# Shaping a minibinder against a DUF4440 domain protein

Target, a DUF4440 domain-containing protein from Gammaproteobacteria: MSNLQDEKAIAEGFLIEMLEADETGDYELFTRHYEEKDLVNFSRAVFEDDIKHMNARNGKNLGYEYFGSLQCYRADDHDGCYRFVWKGLYEKREALITIGIHRKNDTWYVNTSIVH

Starting minibinder, 93 residues: SSYSSFIPPTPDNPKEIERYSKNAAKALIKAVKKGKLTPENYKALRIRFDDFGLDVDEYIAITDEDELTEKFKKLTLDQVDSILNIILIILKQ

Structure prediction before any mutation:
């Protein structure tokens, strides 16, 4: 299939914003590209608690290195679903960062954001 | 423990767990056979297994697809999907 270079650039732009939001505690920046329906259970308090646990486990983010990507299956209303994985470089350990994106009506949204 | 800002819940469906588990077992065996578990790829896979409290070496050692499938079936659908994504990325390299 395609090499996903355009989609990767979009996901990486989202990654940069979300890493900045993690560092500054900026909930609005972190959630900017989520669909509202997907944020029902993701409040500011949940976000702040997640950051606390991530900082305790991993320490400060020092960068990231691209690992890979794949197109994922969605049976519903999306044109495509893509997942991108980076290796996150942190003070205390390495982690995997997954950003899932999808397109809906020519707009790109985030649907997954995981740091382990 | 894992940190996640948002993961849509995936209902545990026995038919889907079976399908994902078979795909994961097949993909992992293929990755091993094709020599795709370079040190960097092994490390990434280990990180993902460690997130779930699992020993990646126990899975890599199994060469029988049916046996490996049954081991994956003991996991949740989200866990198997997460692991499968890393394996599929490795196979595409």
């Amino acid at each position: 299939m395609s090499n996903l270079q355009d989609e990767k650039a979009i996901a990486e732009g989202f990654l940069i914003e979300m890493l900045e939001a993690d560092e500054t505690g900026d909930y609005e920046l972190f959630t900017r590209h989520y669909e509202e329906k997907d944020l029902v259970n993701f409040s500011r308090a949940v976000f702040e608690d997640d950051i606390k646990h991530m900082n305790a486990r991993n320490g400060k983010n020092l960068g990231y290195e691209y690992f890979g990507s794949l197109q994922c299956y969605r049976a519903d209303d999306h044109d495509g679903c893509y997942r991108f994985v980076w290796k996150g470089l942190y003070e205390k350990r390495e982690a995997l960062i997954t950003i899932g994106i999808h397109r809906k009506n020519d707009t790109w949204y985030v649907n997954t954001s995981i740091v382990h | 423990s894992s940190y996640s800002s948002f993961i849509p819940p995936t209902p545990d469906n026995p038919k889907e767990i079976e399908r994902y588990s078979k795909n994961a077992a097949k993909a992992l065996i293929k990755a091993v056979k094709k020599g795709k578990l370079t040190p960097e790829n092994y490390k990434a896979l280990r990180i993902r297994f460690d997130d779930f409290g699992l020993d990646v070496d126990e899975y890599i050692a199994i060469t029988d697809e049916d046996e490996l499938t049954e081991k994956f079936k003991k996991l949740t659908l989200d866990q198997v999907d997460s692991i499968l994504n890393i394996i599929l990325i490795i196979l595409k390299q």

The site centres on target strands carrying hydrophobic Phe67, Leu70, Val85 and Leu96, with charged Arg83, Lys87 and Glu94 nearby. Binder helices 2 and 5 cover this surface, while the binder's N-terminal loop reaches target Tyr34, Ser113 and Ile114.

Every structure and effect here is predicted; none comes from measurement. Each candidate modifies the working design, the best so far. Residues belong to the binder unless identified as the target's.

## The helices and the neighbouring loop

Candidate 1. What do p.Arg48Ser and p.Phe52Asn in helix 2 do alongside p.Ile89Leu in helix 5?

Prediction: Modelled binding is about the same, so the starting design stays. The smaller polar residues at 48 and 52 let go of target Leu96 and His116, but Ile47 picks up that histidine, perhaps compensating. Leu89 keeps the partners of the similarly sized isoleucine.

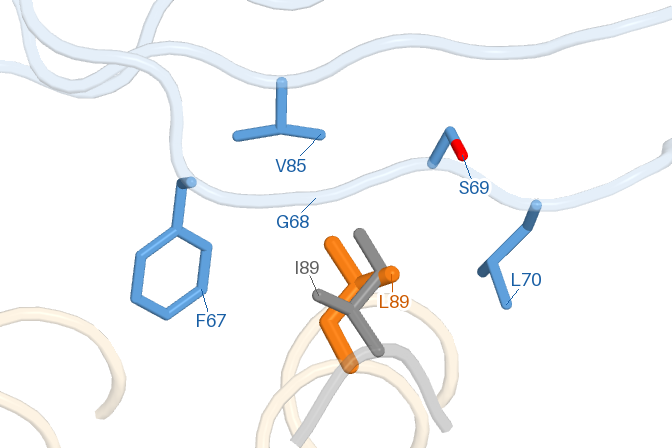
The p.Ile89Leu replacement, old side chain gray and new orange, with target Phe67, Leu70 and Val85 in blue. These views use one predicted model apiece and draw its polar contacts as dashes; the description keeps to bonds found in a majority of the models.

Candidate 2. Does p.Leu88Met in helix 5 matter?

Prediction: Predicted binding is essentially unchanged, and Leu88 stays. Both side chains rest against target Leu70, suggesting that either a branched or an unbranched hydrophobic chain can cover it.

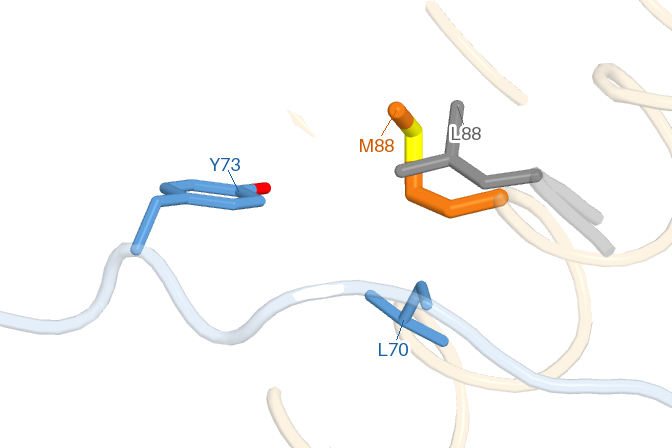
The p.Leu88Met replacement beside target Leu70 and Tyr73.

Candidate 3. What follows from p.Tyr3Ala in the loop, p.Ala44Phe in helix 2 and p.Ile89Leu?

Prediction: Predicted binding is much weaker. Ala44 touches target Phe67, whereas Phe44 meets target Lys87 and Leu96. Ile47 and Arg48 lose that leucine, and Leu89 misses target Phe67. The bulky new ring may crowd its neighbours, though its effect is not isolated.

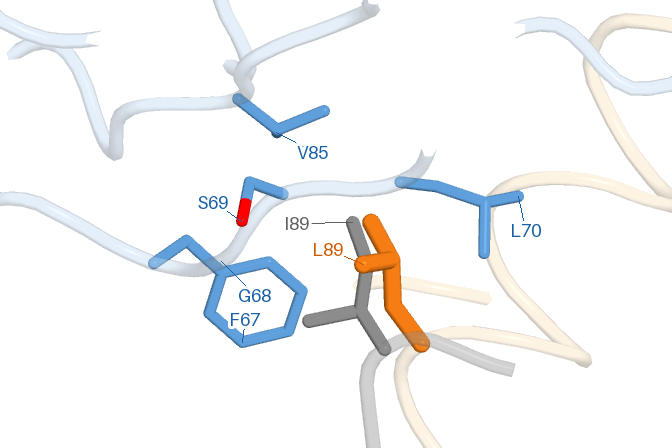
The p.Ile89Leu replacement near target Phe67, Leu70 and Val85.

Candidate 4. How do p.Phe6Gln in the loop, p.Ile47Arg in helix 2 and p.Asn85Arg in helix 5 fare?

Prediction: They come out far behind in the prediction, with no reliable placement of the binder. Beforehand, Phe6 touches target Tyr34 and Asp38, Ile47 covers target Glu94 through Leu96, and Asn85 meets target Leu70. Long charged chains may sit poorly against those leucines.

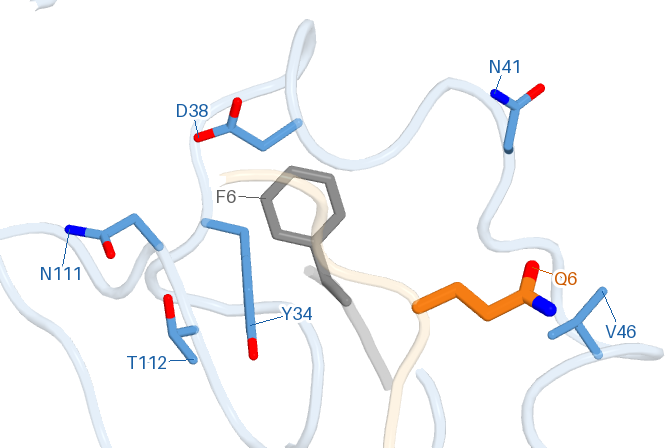
The p.Phe6Gln replacement with target Tyr34, Asp38 and Asn111.

Candidate 5. What about p.Phe6Glu alone?

Prediction: This candidate is predicted to bind better and becomes the working design. Position 6 trades its earlier contacts, including a backbone hydrogen bond with target Ser113, for target Ile114. Ile7 moves from that isoleucine to target Tyr34 and Phe42. The benefit may lie in this hydrophobic repacking, since Glu6 forms no salt bridge here.

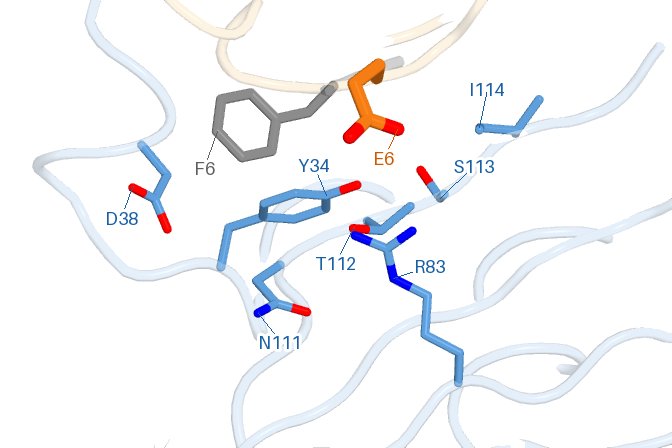
The p.Phe6Glu replacement among target Tyr34, Ser113 and Ile114.

Candidate 6. With Glu6 in place, what do p.Ile47Asn and, in helix 5, p.Ser82Val bring?

Prediction: Much weaker binding is expected, and the binder's position is uncertain. Ser82 has no lasting target contact to lose, so the likelier cause is polar asparagine replacing the isoleucine over target Ala95 and Leu96. Val82 could also contribute.

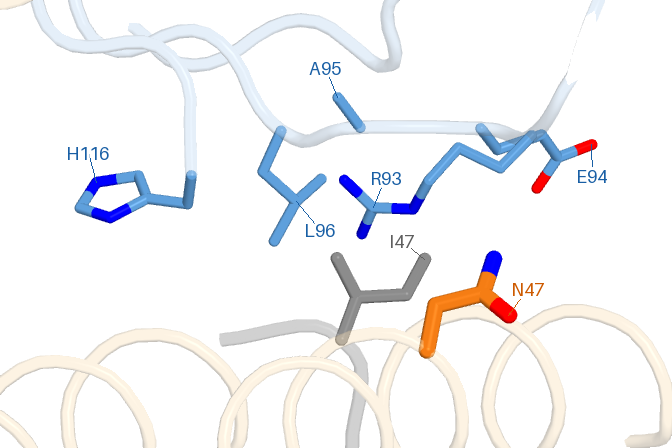
The p.Ile47Asn replacement beside target Glu94, Ala95 and Leu96.

## Helix 1 and the N-terminal loop

Candidate 7. How does p.Arg19Asn in helix 1 compare?

Prediction: It is predicted to bind much worse. Arg19 only grazes target Ala75, and Asn19 has no steady partner. Yet the binder shifts, and Ile7 leaves target Tyr34 and Phe42. The local contacts do not explain so large an effect.

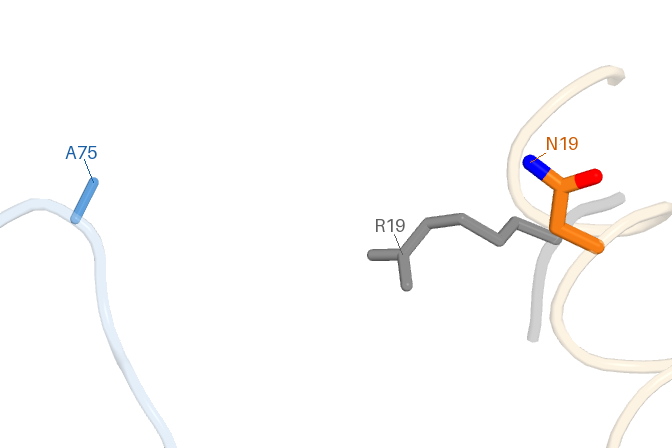
The p.Arg19Asn replacement near target Ala75.

Candidate 8. What happens with p.Glu6His and, in helix 2, p.Asp51Ser?

Prediction: The candidate comes out level in the prediction and is not kept. His6 merely brushes target Asp38 and Ser113. Ser51 still touches target His116 but lacks aspartate's salt bridges to target Arg57 and Arg93, which seem dispensable in this combination.

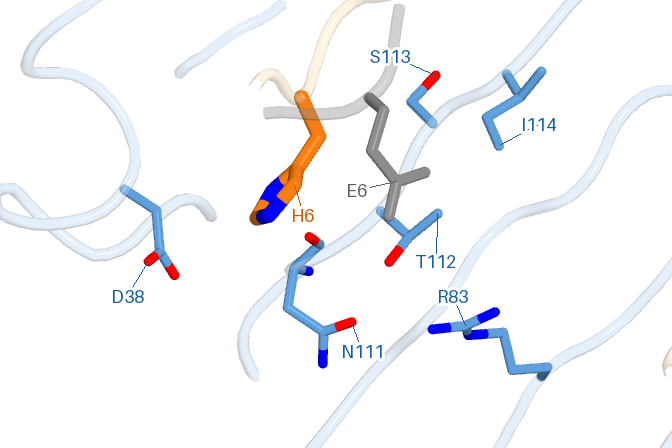
The p.Glu6His replacement with target Asp38, Ser113 and Ile114.

Candidate 9. What does p.Ser5Arg do in the loop?

Prediction: Expected binding hardly moves, so Ser5 stays. Serine hydrogen-bonds to the backbone of target Ser113 and Ile114. Arginine instead forms a salt bridge with target Asp22, lies against target Phe30, Asp50 and Met54, and pairs backbones with target Val115. These new contacts bring no evident advantage.

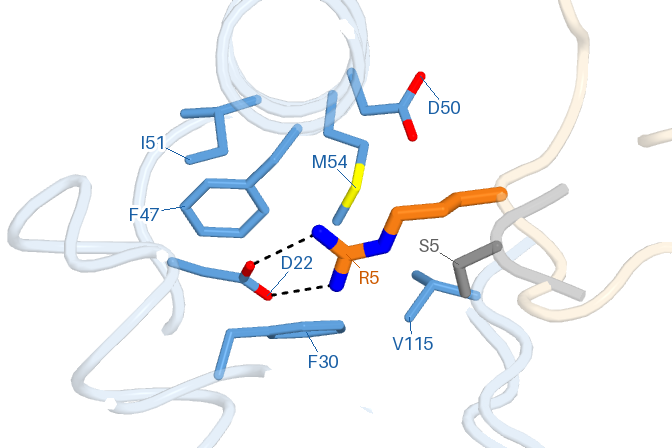
The p.Ser5Arg replacement among target Asp22, Phe30, Asp50 and Met54.

Candidate 10. How does p.Ile7Arg combine with p.Asn85Leu and p.Lys92Gln in helix 5?

Prediction: Predicted binding is similar, and none is carried forward. Arg7 loses isoleucine's hold on target Tyr34 and Phe42. Leu85 keeps target Leu70 and Tyr73 while adding target Arg83, Val85 and Thr98. Gln92 touches target Leu70 but lacks lysine's hydrogen bond to target Ser69. Gains and losses may cancel.

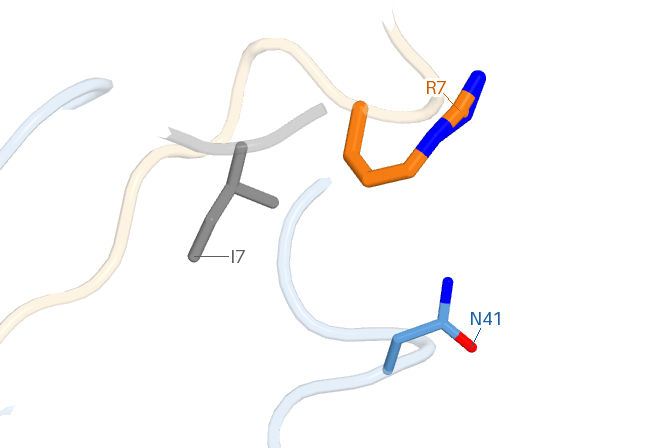
The p.Ile7Arg replacement near target Asn41, with the old binder superimposed on the new pose.

Candidate 11. What results from p.Glu6Arg with p.Ile90Gln in helix 5 and p.Gln93Arg at the C-terminus?

Prediction: The trio falls far behind in the prediction and yields no dependable pose. In the working design, Glu6 touches target Ile114, while Ile90 and, faintly, Gln93 meet target Phe67. Removing hydrophobic cover from that ring is one possible cause.

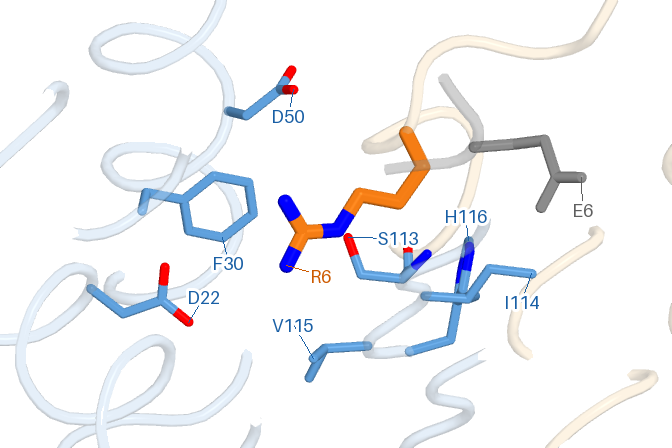
The p.Glu6Arg replacement, overlaid on the earlier pose, near target Asp22, Ile114 and His116.

Candidate 12. What if p.Ile7Arg comes with p.Tyr20Leu in helix 1?

Prediction: Predicted binding is stronger, and both enter the working design. Arg7 now forms a salt bridge with target Asp22, rests on target Phe30 and Phe42, and hydrogen-bonds with target Tyr34 and Ser113. Leu20 exchanges tyrosine's hydrogen bond to target Arg74 for packing against target Tyr73 and Arg74. Either replacement, or both, could be responsible.

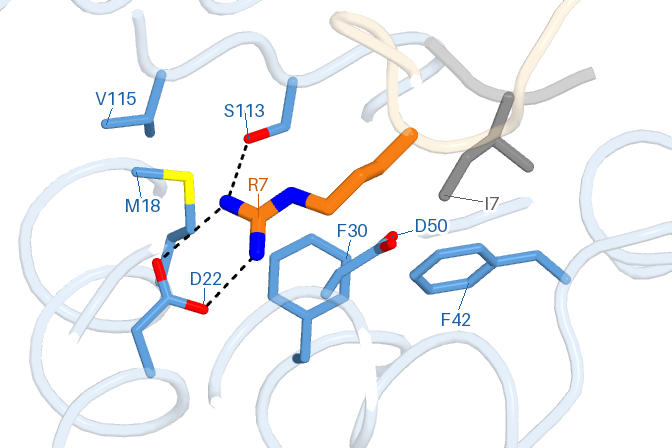
The p.Ile7Arg replacement among target Asp22, Phe30, Phe42 and Ser113.

Candidate 13. Where does p.Arg19Glu leave this design?

Prediction: It comes out behind in the prediction. Arg19 here donates a hydrogen bond to the backbone of target Tyr73, which glutamate's side chain cannot do. The binder moves and Arg7 loses target Asp22, suggesting that Arg19 helps set the overall orientation.

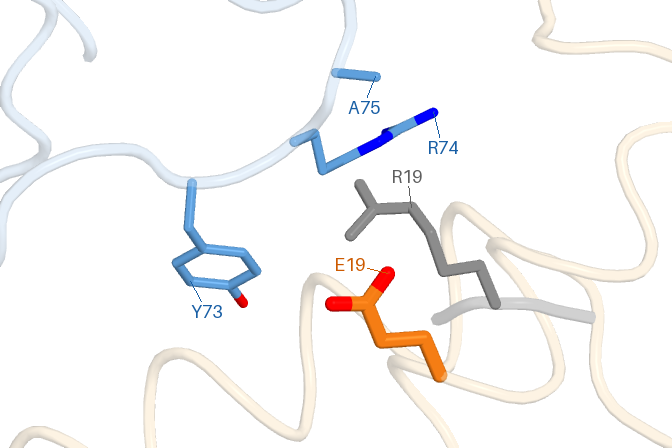
The p.Arg19Glu replacement beside target Tyr73, Arg74 and Ala75.

Candidate 14. What is the effect of p.Glu6Asp, p.Arg7His and p.Ile47Leu?

Prediction: Modelled binding is weaker. In a shifted pose, Asp6 lacks the salt bridge that Glu6 now makes with target Arg74, and His7 loses arginine's whole network. Leu47 retains target Glu94 and Leu96 but not Ala95. The loop's losses look the likelier cause, without being isolated.

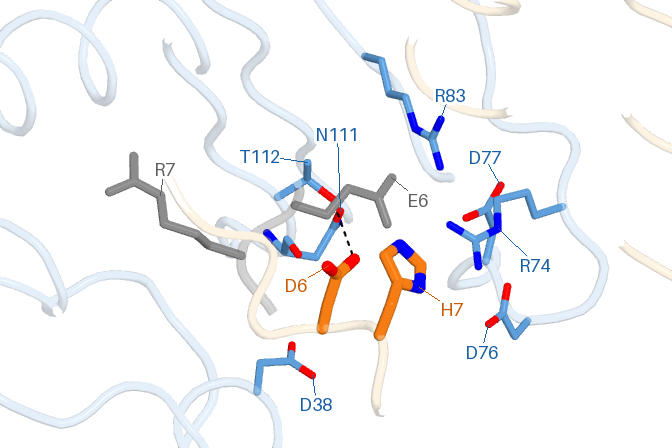
The p.Arg7His and p.Glu6Asp replacements near target Asp38, Arg74 and Asn111, with the old binder superimposed on the new pose.

## The target's strands and their rim

Candidate 15. How do p.Pro9Ser in the loop, p.Ala44Tyr in helix 2 and p.Asp78Glu in helix 5 perform?

Prediction: Together they are predicted to bind worse. Tyr44 keeps target Phe67 and Leu96, adds target Lys87 and hydrogen-bonds to target Glu94; positions 9 and 78 make glancing contact at most. Meanwhile, Ser5, Glu6 and Arg7 lose contacts. Accommodating a ring at 44 may carry a cost elsewhere.

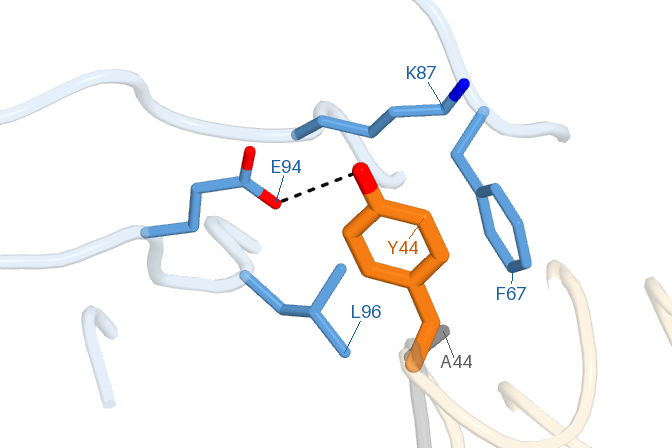
The p.Ala44Tyr replacement among target Phe67, Lys87, Glu94 and Leu96.

Candidate 16. What comes of p.Arg48Phe with p.Asp81Gln and p.Ile89Gln in helix 5?

Prediction: Predicted binding is far weaker, and no trustworthy pose emerges. Phenylalanine cannot make Arg48's hydrogen bonds to target Leu96 and Thr98. Neutral Gln81 cannot reproduce the salt bridges to target Arg74 and Arg83, and Gln89 puts an amide where isoleucine fits against target Phe67, Leu70 and Val85. Each could contribute.

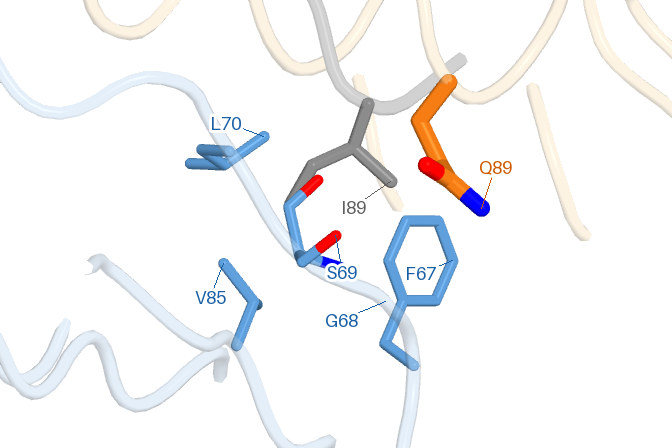
The p.Ile89Gln replacement with target Phe67, Leu70 and Val85.

Candidate 17. How does the design respond to p.Tyr3His, p.Arg7Ile and p.Arg19Leu?

Prediction: It is predicted to bind much worse. Position 3 releases target Asp50 and His53, Ile7 finds no lasting partner, and Leu19 loses the hydrogen bond to target Tyr73. The binder shifts, as with the earlier Arg19 replacements, hinting at a shared cause.

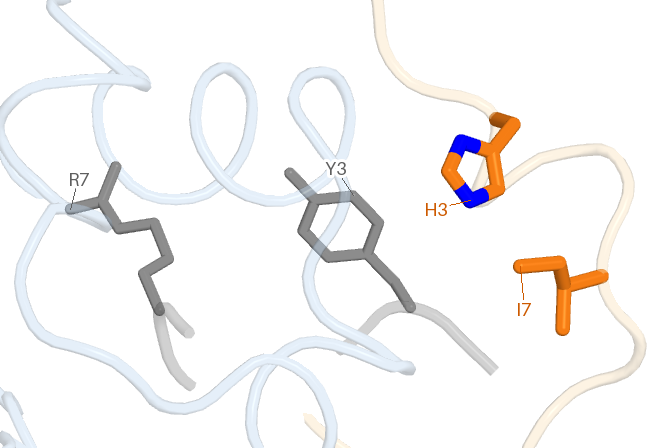
The p.Arg7Ile and p.Tyr3His replacements, with the old binder superimposed on the new pose and no target residue near enough to draw.

Candidate 18. And p.Arg7Ile together with p.Glu6Phe and p.Arg48Val?

Prediction: This set comes out ahead in the prediction and becomes the working design. Phe6 lies against target Ile114 and His116. Ile7 nestles among target Phe30, Tyr34 and Phe42, preserving its backbone's hydrogen bonds to target Tyr34 and Ser113. Val48 leaves target Leu96 and Thr98 for target His116. Nonpolar packing may outweigh the lost salt bridges at 6 and 7, though no single replacement can take the credit.

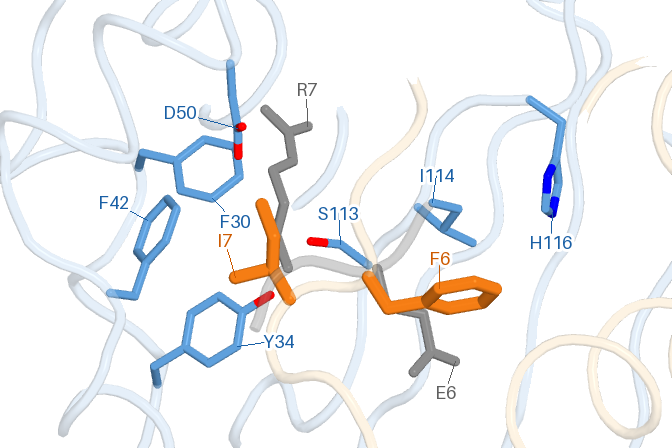
The p.Arg7Ile and p.Glu6Phe replacements among target Phe30, Tyr34, Phe42, Ile114 and His116.

Candidate 19. What does p.Phe6Arg do on its own?

Prediction: Computed binding holds about steady, and Phe6 remains. Arg6 leaves target Ile114 and His116 for target Thr112, close to the like charges of target Arg74 and Arg83. New packing of Ile86 on target Leu96 and Ile90 on target Phe67 may offset any repulsion.

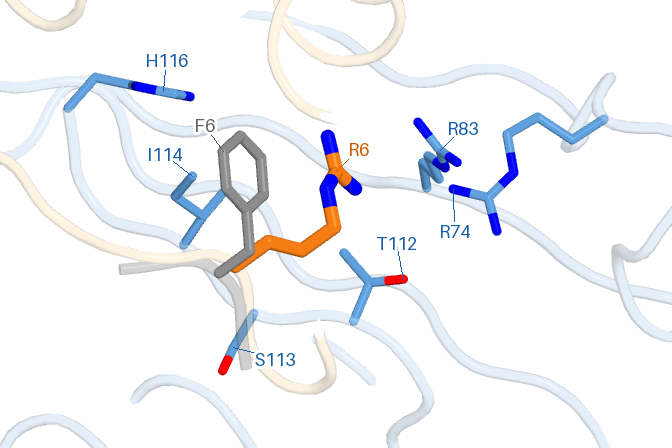
The p.Phe6Arg replacement near target Arg74, Arg83, Thr112 and Ile114.

## The whole interface

The best design overall is candidate 18: SSYSSFIPPTPDNPKEIERLSKNAAKALIKAVKKGKLTPENYKALRIVFDDFGLDVDEYIAITDEDELTEKFKKLTLDQVDSILNIILIILKQ

It is predicted to bind much better than the start, with a confidently modelled interface. Positions 6 and 7 are back to their starting residues, so the net difference is p.Tyr20Leu with p.Arg48Val, neither tested alone.

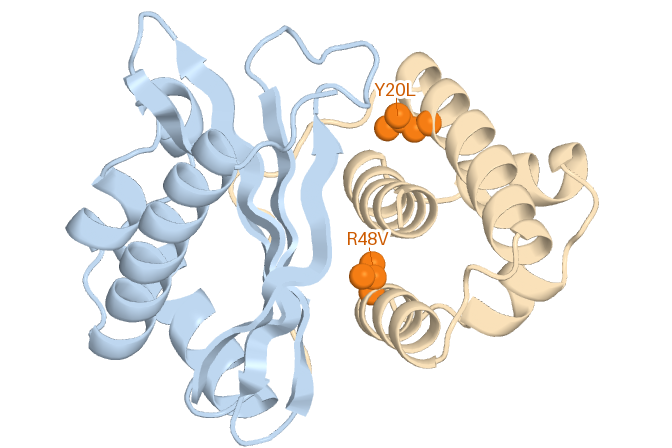
The final complex, target pale blue and binder pale orange, with the side chains from p.Tyr20Leu and p.Arg48Val as orange spheres.

The predictions favor aliphatic side chains over the target's strands: Ile47 against target Ala95 and Leu96, and isoleucine or leucine at 89 against target Phe67, Leu70 and Val85. They also favor small Ala44 and the pairing of Leu20 with Val48. Acidic Asp81 complements target Arg74 and Arg83, while Arg19 is preferred to every alternative tried, despite its sparse contacts.

In the loop, Ile7 suits the target's aromatic cluster, although arginine can also occupy it, in both cases with backbone hydrogen bonds to target Tyr34 and Ser113. Positions 5, 6 and 88 allow some variety.

The clearest thing to avoid, on these predictions, is replacing Arg19. Polar residues at 47, 89 or 90, aromatic rings at 44 and loss of the charge at 81 also look unfavorable, though that evidence comes only from combined replacements.